# Fitting a minibinder to a phycobilisome protein

A surface that mixes oily side chains with charges and exposed backbone poses a double problem: a binder must cover the nonpolar groups without stranding polar ones away from water. Our target, a phycobilisome protein from Cyanobacteriota, presents such a surface across its helices and loops. All structures and binding outcomes here are computed, and none has been tested by experiment.

Target sequence: MTFKLDTLFDSPDKQYLDANDLSTLSQYVSSIPERMAVYRTLRDQEIALMQPIADALQQQAGHPEPLVERSVRNGLMVLRYAAMAMLLDDDGFVEERLQGWLPEMVKAYETQAVDQQLFQLLMQQLAKVFSPAQLNLLKPSIEKAKSLMLNTRETVTLAGLL

Starting binder, 94 residues: SEEDEEIMEEAVETAEEIKELIPKTSAKAQIKLAKKILKLLFLIGILVDNDDGDLLEKIKDFLDSDDEDEDDEDEEEIFPKQKRLLRLALKLLS

Co-folded model of the target and the binder:
């Protein structure tokens, strides 16, 4: 986990923000208007994004309603923390906030199959709402959340060597 | 909420102010820059649901009470109080 601005004041002896510091700061603050626009959209539209997903999981896939409800509740939490991590440009924030409980909830309620379909539908919904540039801001956080929800990071396969 | 909207708007405004200060390389501009960075970190800390309310309140109190803005001529101590607070605020976001 590394917030981009951590290095600006990393030494007690630092007396001045040098050119590298100012470049790092400039890159981050220049991204803030767009990051905030994405954050605002996610905060304002989380239910509107999830409702079609919930309907599809229940009607088309035929999953039991309690599993769909649990998956959607977990998905809303994932979306909220991914939005926060995107605002920080730090996908490790997702792991820090969710690793202690999200994998255990998925395991305990056995929602893996529903969660896999939820994530696919979520990515489709996000692509309808956000431009490619906005999606690029959000992707690192969403991919981190995906690995926690689908538990894909625990598997080191021969494909992972490619 | 309407409070979250105000925080979001103020964070964007603060980011734009930081961006305008970066080309101004004077010591006074860097002191002002450090103060604006602290304000940005405070606002973002609220938006990411930080649970260290004591640190957030300490930062808010510093931001509210500092109306001298730094016109002290002591450049050798270039923002030592702000620098300590900035390190703590960066931990806020970790």

The binder's helix 1 lies along the target from L22 to R43, with binder D4 and E5 forming salt bridges to target R43 and R40. Helix 2 reaches from target Y16 to R97, and helix 4 meets the target's N-terminal region.

Substitutions always refer to the binder. Each mutant is built from and compared with the parent sequence, meaning the best design so far. Because substitutions come in pairs, their individual effects can only be inferred.

## 1. V12A+I22V

This mutant is predicted to bind worse. Both substitutions shorten side chains on helix 1. Binder V12 rests against target P33 and M36, whereas alanine only grazes target I32. Binder I22 spans target L22, L25 and S26, but valine reaches only the first of these. Less nonpolar surface is probably buried, and the parent sequence stays.

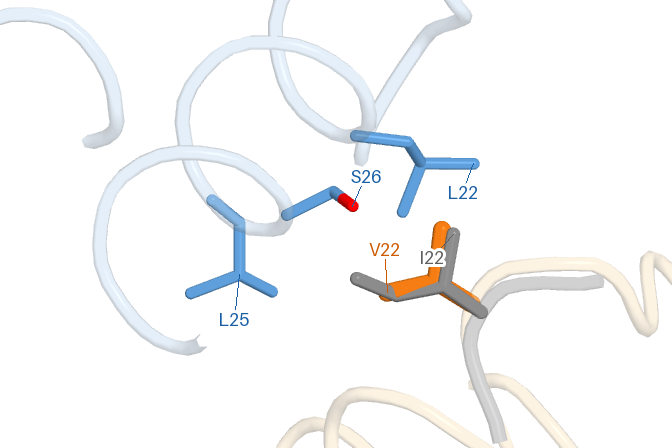
I22V near target L22, L25 and S26, with the old side chain gray, the new one orange and target residues blue. Each close-up shows one of several predicted models, with close polar atoms joined by dashes; some don't hold up in repeat predictions, and the text doesn't count them.

## 2. Q30H+L86K

The pair is predicted to bind worse and is set aside. Binder Q30, on helix 2, lies against target Y16 and L17 and hydrogen-bonds to the L17 backbone. Binder L86, on helix 4, touches target F9. Neither replacement keeps a stable contact, and the binder settles in a different position. Histidine may lack the geometry for the hydrogen bond, while lysine brings charge to an aromatic neighbor.

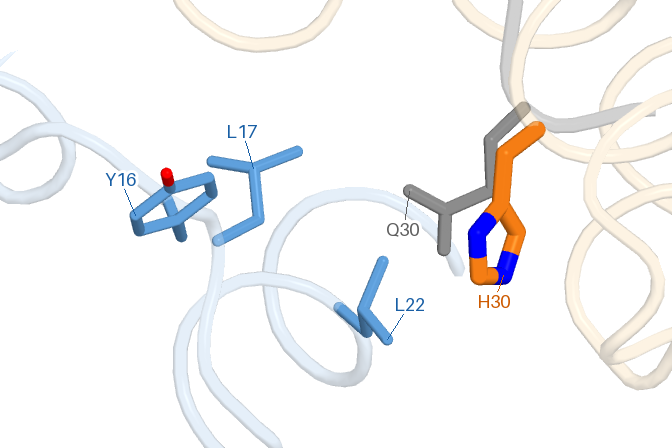
Q30H beside target Y16, L17 and L22.

## 3. F79W+K83I

This mutant is predicted to bind better. On helix 4, binder F79 touches target F9; tryptophan instead lies against target Q15 and Y16 and hydrogen-bonds to the K14 backbone. Its indole offers both a broad face and an NH donor, which phenylalanine lacks.

Isoleucine at 83 gives up lysine's hydrogen bonds to the backbone of target P12 and K14, but nestles against those residues and F9. Binder R87 also gains a hydrogen bond to the target D10 backbone, although binder V48 loses its backbone bond to target R97. The pair appears to fit the target loop more closely, and both substitutions enter the parent sequence.

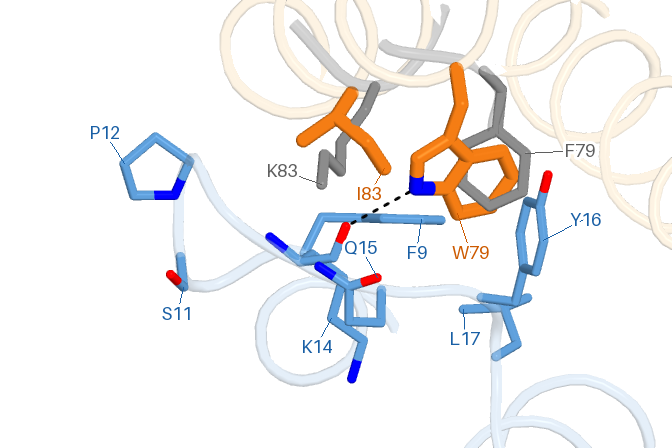
F79W and K83I along target F9, S11, P12 and K14 through L17.

## 4. I31L+V48I

Binding is predicted to be worse, so neither substitution is kept. On helix 2, leucine at 31 loses isoleucine's faint contact with target Y16, while isoleucine at 48 meets the same target residues as valine: M84, L88 and F93. These local changes explain little, though the loss of binder W79's hydrogen bond to target K14 may contribute.

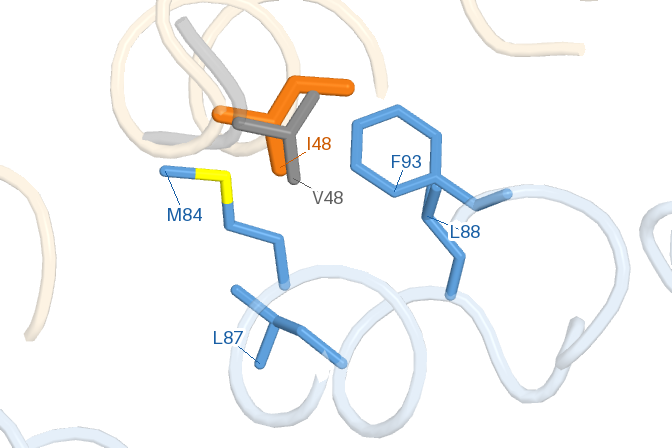
V48I among target M84, L87, L88 and F93.

## 5. V48I+K58E

This combination is predicted to bind worse, leaving the parent sequence unchanged. Binder I48 retains target M84 and F93 but loses L88, and binder I44 parts from target Y28. Position 58, on helix 3, has no lasting target contact with either charge. The contacts do not establish which substitution is responsible.

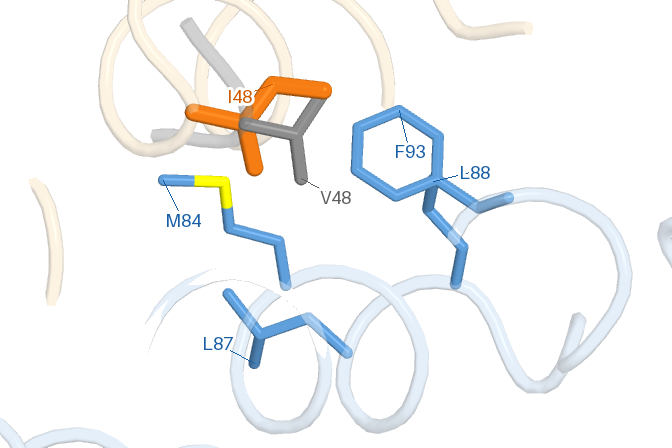
V48I facing target M84, L87, L88 and F93.

## 6. I37E+L86I

The mutant is predicted to bind far worse and is discarded. Binder I37, on helix 2, sits against target F9 and L25. Glutamate keeps L25 and hydrogen-bonds to target Y16, but loses F9, and binder Q30 loses its backbone partner on target L17. Isoleucine at 86 keeps target F9 and adds L5. The carboxylate is the likelier liability, since one hydrogen bond seldom repays the cost of moving a charge into nonpolar surroundings.

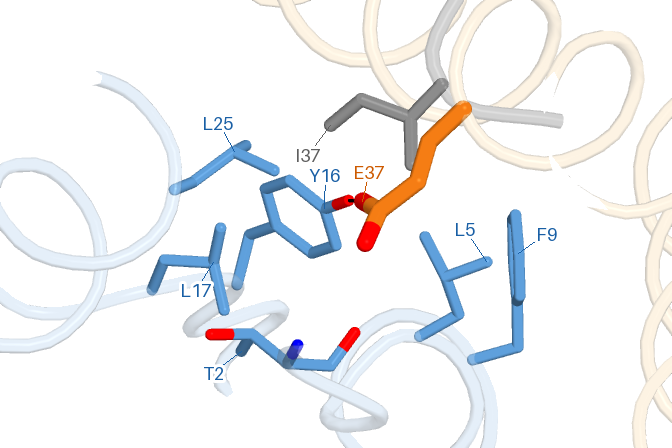
I37E with target T2, L5, F9, Y16, L17 and L25.

## 7. A29S+V48Y

These substitutions are predicted to make binding worse and are dropped. Position 29, on helix 2, stays clear of the target. Tyrosine at 48 keeps target M84 and F93, trades L88 for Y81, and hydrogen-bonds to R97. However, binder I44, L47 and L93 lose contact with target Y28, L87 and F3, respectively. The large ring may disturb the neighboring fit.

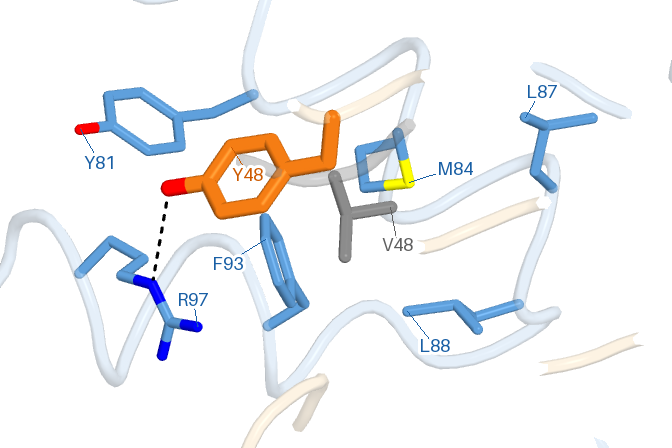
V48Y amid target Y81, M84, L87, L88, F93 and R97.

## 8. A11L+Q30R

This mutant is predicted to bind worse, and the parent sequence stands. Leucine at 11, on helix 1, makes firm contact with target M36, which alanine only brushes. Arginine at 30, however, abandons target Y16 and L17, including the hydrogen bond, and merely skims target L22. Binder W79 also loses its bond to target K14. The losses along the loop plausibly outweigh the gain.

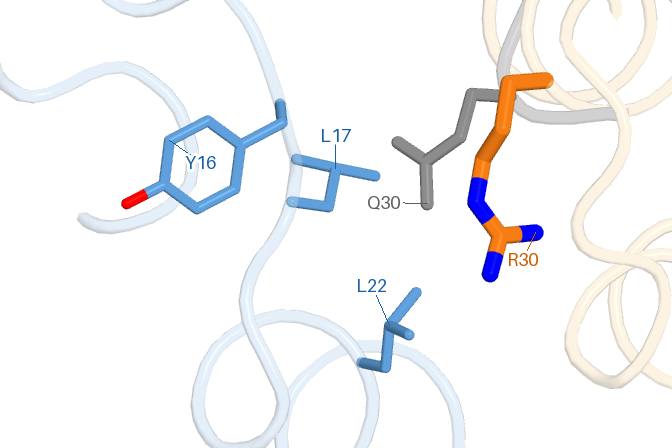
Q30R near target Y16, L17 and L22.

## 9. V48I+N50A

The pair is predicted to bind better and becomes the parent sequence. Binder I48 touches target M84 and F93, loses L88, and restores the hydrogen bond from its own backbone to target R97. In the adjoining binder loop, N50 has no persistent contact, while alanine comes lightly against R97.

V48I also appears in mutants 4 and 5, which are predicted to bind worse and lack this bond. Alanine may help the end of helix 2 settle beside the arginine, but neither substitution is tried alone, so the credit belongs to the pair.

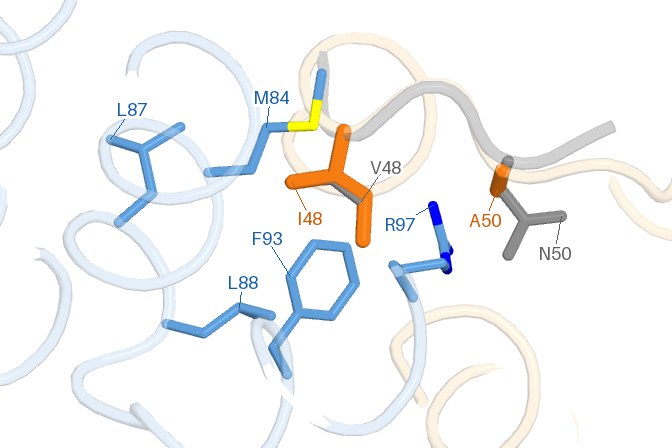
V48I and N50A beside target M84, L87, L88, F93 and R97.

## 10. A11I+L86D

Far worse binding is predicted, and the mutant is not kept. Isoleucine at 11 firms up the contact with target M36, but aspartate at 86 leaves target F9 and only grazes target I47. The binder moves on the target, and its E5 and M8 no longer lie against target R40. As in mutant 2, a charge at 86 accompanies displacement, suggesting that this position prefers a nonpolar residue.

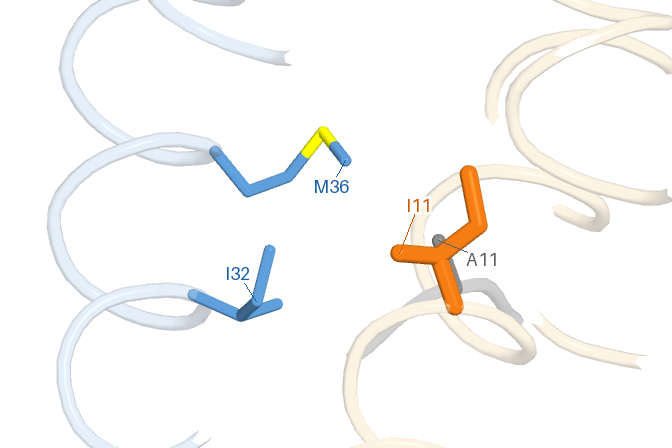
A11I next to target I32 and M36.

## 11. Q30I+I48Y

This mutant is predicted to bind far worse and is also passed over. Tyrosine at 48 keeps target M84 and F93 and both touches and hydrogen-bonds to R97. Isoleucine at 30, whose side chain cannot hydrogen-bond, loses target Y16 and L17 altogether. Binder A27 and I37 also separate from target Y16 and F9. Tyrosine's contacts apparently cannot compensate for this loosening at the loop.

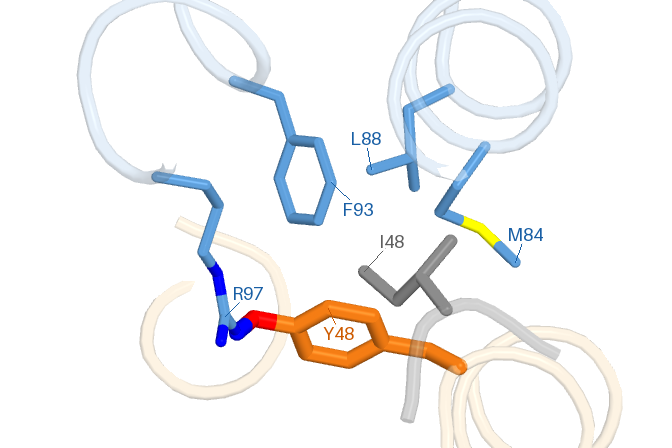
I48Y with target M84, L88, F93 and R97.

## 12. M8V+Q30M

The prediction is for worse binding, so the parent sequence remains. Binder M8, on helix 1, stretches across target M36, Y39 and R40; the shorter valine misses R40. Methionine at 30 still touches target L17 but loses Y16 and the hydrogen bond. Matching glutamine's approximate length seems insufficient without its amide.

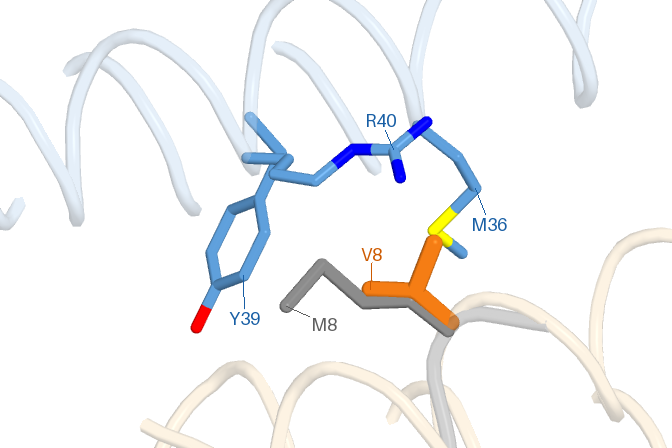
M8V against target M36, Y39 and R40.

## 13. I83L+L90R

Together these helix 4 substitutions are predicted to bind worse, and neither is retained. Binder I83 meets target F9, P12 and K14, whereas leucine just brushes P12, so branching may matter even at equal size. Binder L90 covers target F3, L5 and F9, but arginine keeps only F9. Binder W79 and R87 also lose their hydrogen bonds to the backbone of target K14 and F9, respectively.

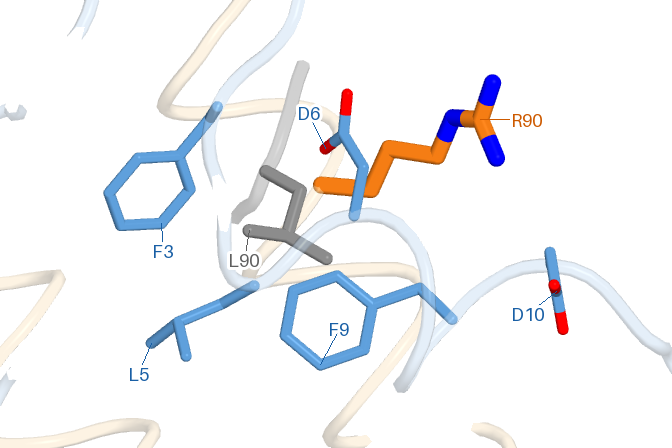
L90R near target F3, L5, D6, F9 and D10.

## 14. Q30E+L86A

The mutant is predicted to bind far worse and is left behind. Glutamate has glutamine's shape but lacks its NH2 donor; it loses the bond to target L17 and scarcely reaches Y16. Alanine at 86 still touches target F9, though with less surface to offer. Binder W79 leaves target Y16 and switches its hydrogen bond from target K14 to Q15. A charge beside the loop and a smaller side chain at 86 may both contribute.

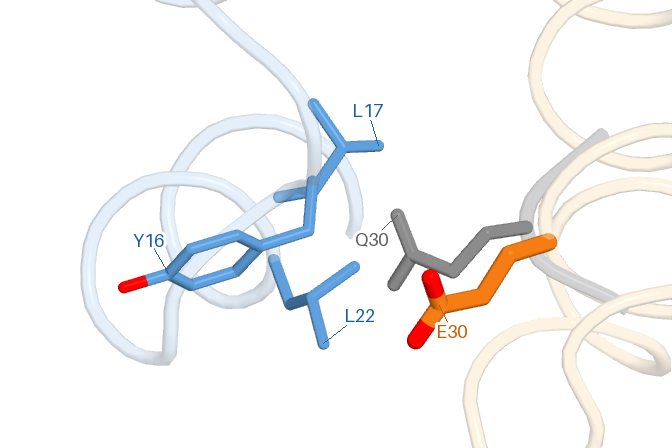
Q30E beside target Y16, L17 and L22.

## 15. I18Y+I37V

This pair is predicted to bind far worse and is not adopted. Tyrosine at 18, on helix 1, keeps target L25 and V29 and adds S26, but binder K19 and I22 lose target V29 and L22. Binder E5 leaves its close contact with target R40 and approaches the like-charged target D44. Valine at 37 keeps target L25 but, like glutamate earlier, loses F9. The ring may crowd helix 1 while valine leaves a gap.

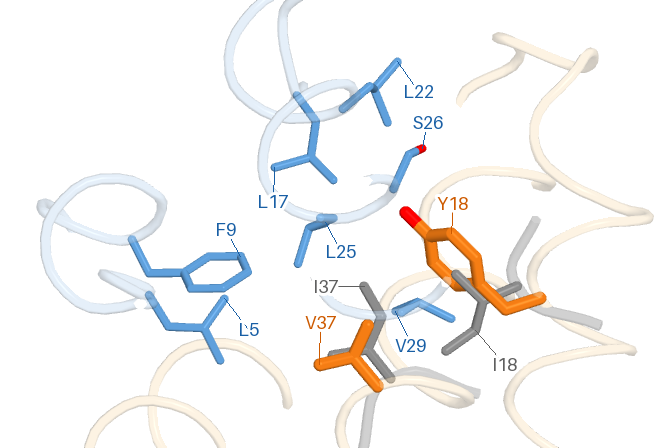
I18Y and I37V with target L5, F9, L17, L22, L25, S26 and V29.

## What the target asks of a binder

The best design is mutant 9, which carries V48I+N50A+F79W+K83I and is predicted to bind far better than the starting binder.

Final sequence: SEEDEEIMEEAVETAEEIKELIPKTSAKAQIKLAKKILKLLFLIGILIDADDGDLLEKIKDFLDSDDEDEDDEDEEEIWPKQIRLLRLALKLLS

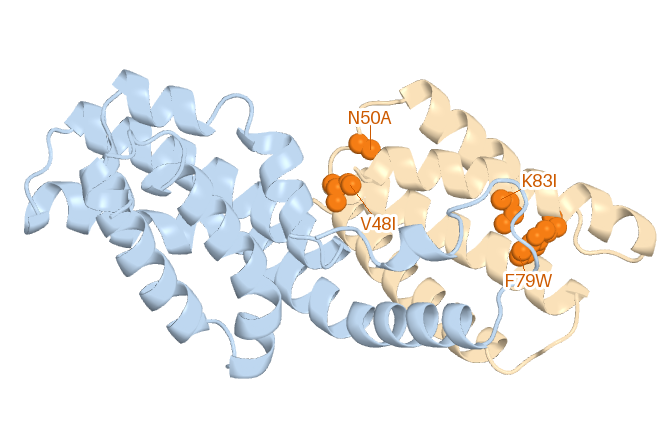
The final complex, with the target pale blue, the binder pale orange and side chains that differ from the start as orange spheres.

The predictions favor close nonpolar packing supported by well-placed backbone hydrogen bonds. Binder I37, I83, L86 and L90 surround target F9, while binder M8, V12, I18 and I22 follow the target surface from L22 to R40. Binder D4 and E5 supply salt bridges at its edge, though neither is varied here.

At the target loop, the models favor tryptophan at 79 paired with isoleucine at 83, and glutamine at 30 to bond with the L17 backbone. Every mutant replacing that glutamine loses the bond and is predicted to bind worse. Near target M84, F93 and R97, they favor isoleucine at 48 together with alanine at 50.

With the caution that every substitution has a partner, the predictions argue against charges at binder positions 37, 86 and 90, shorter side chains at 8, 12, 22 and 37, and tyrosine at 18 or 48. A new contact appears to help only when the surrounding fit survives it.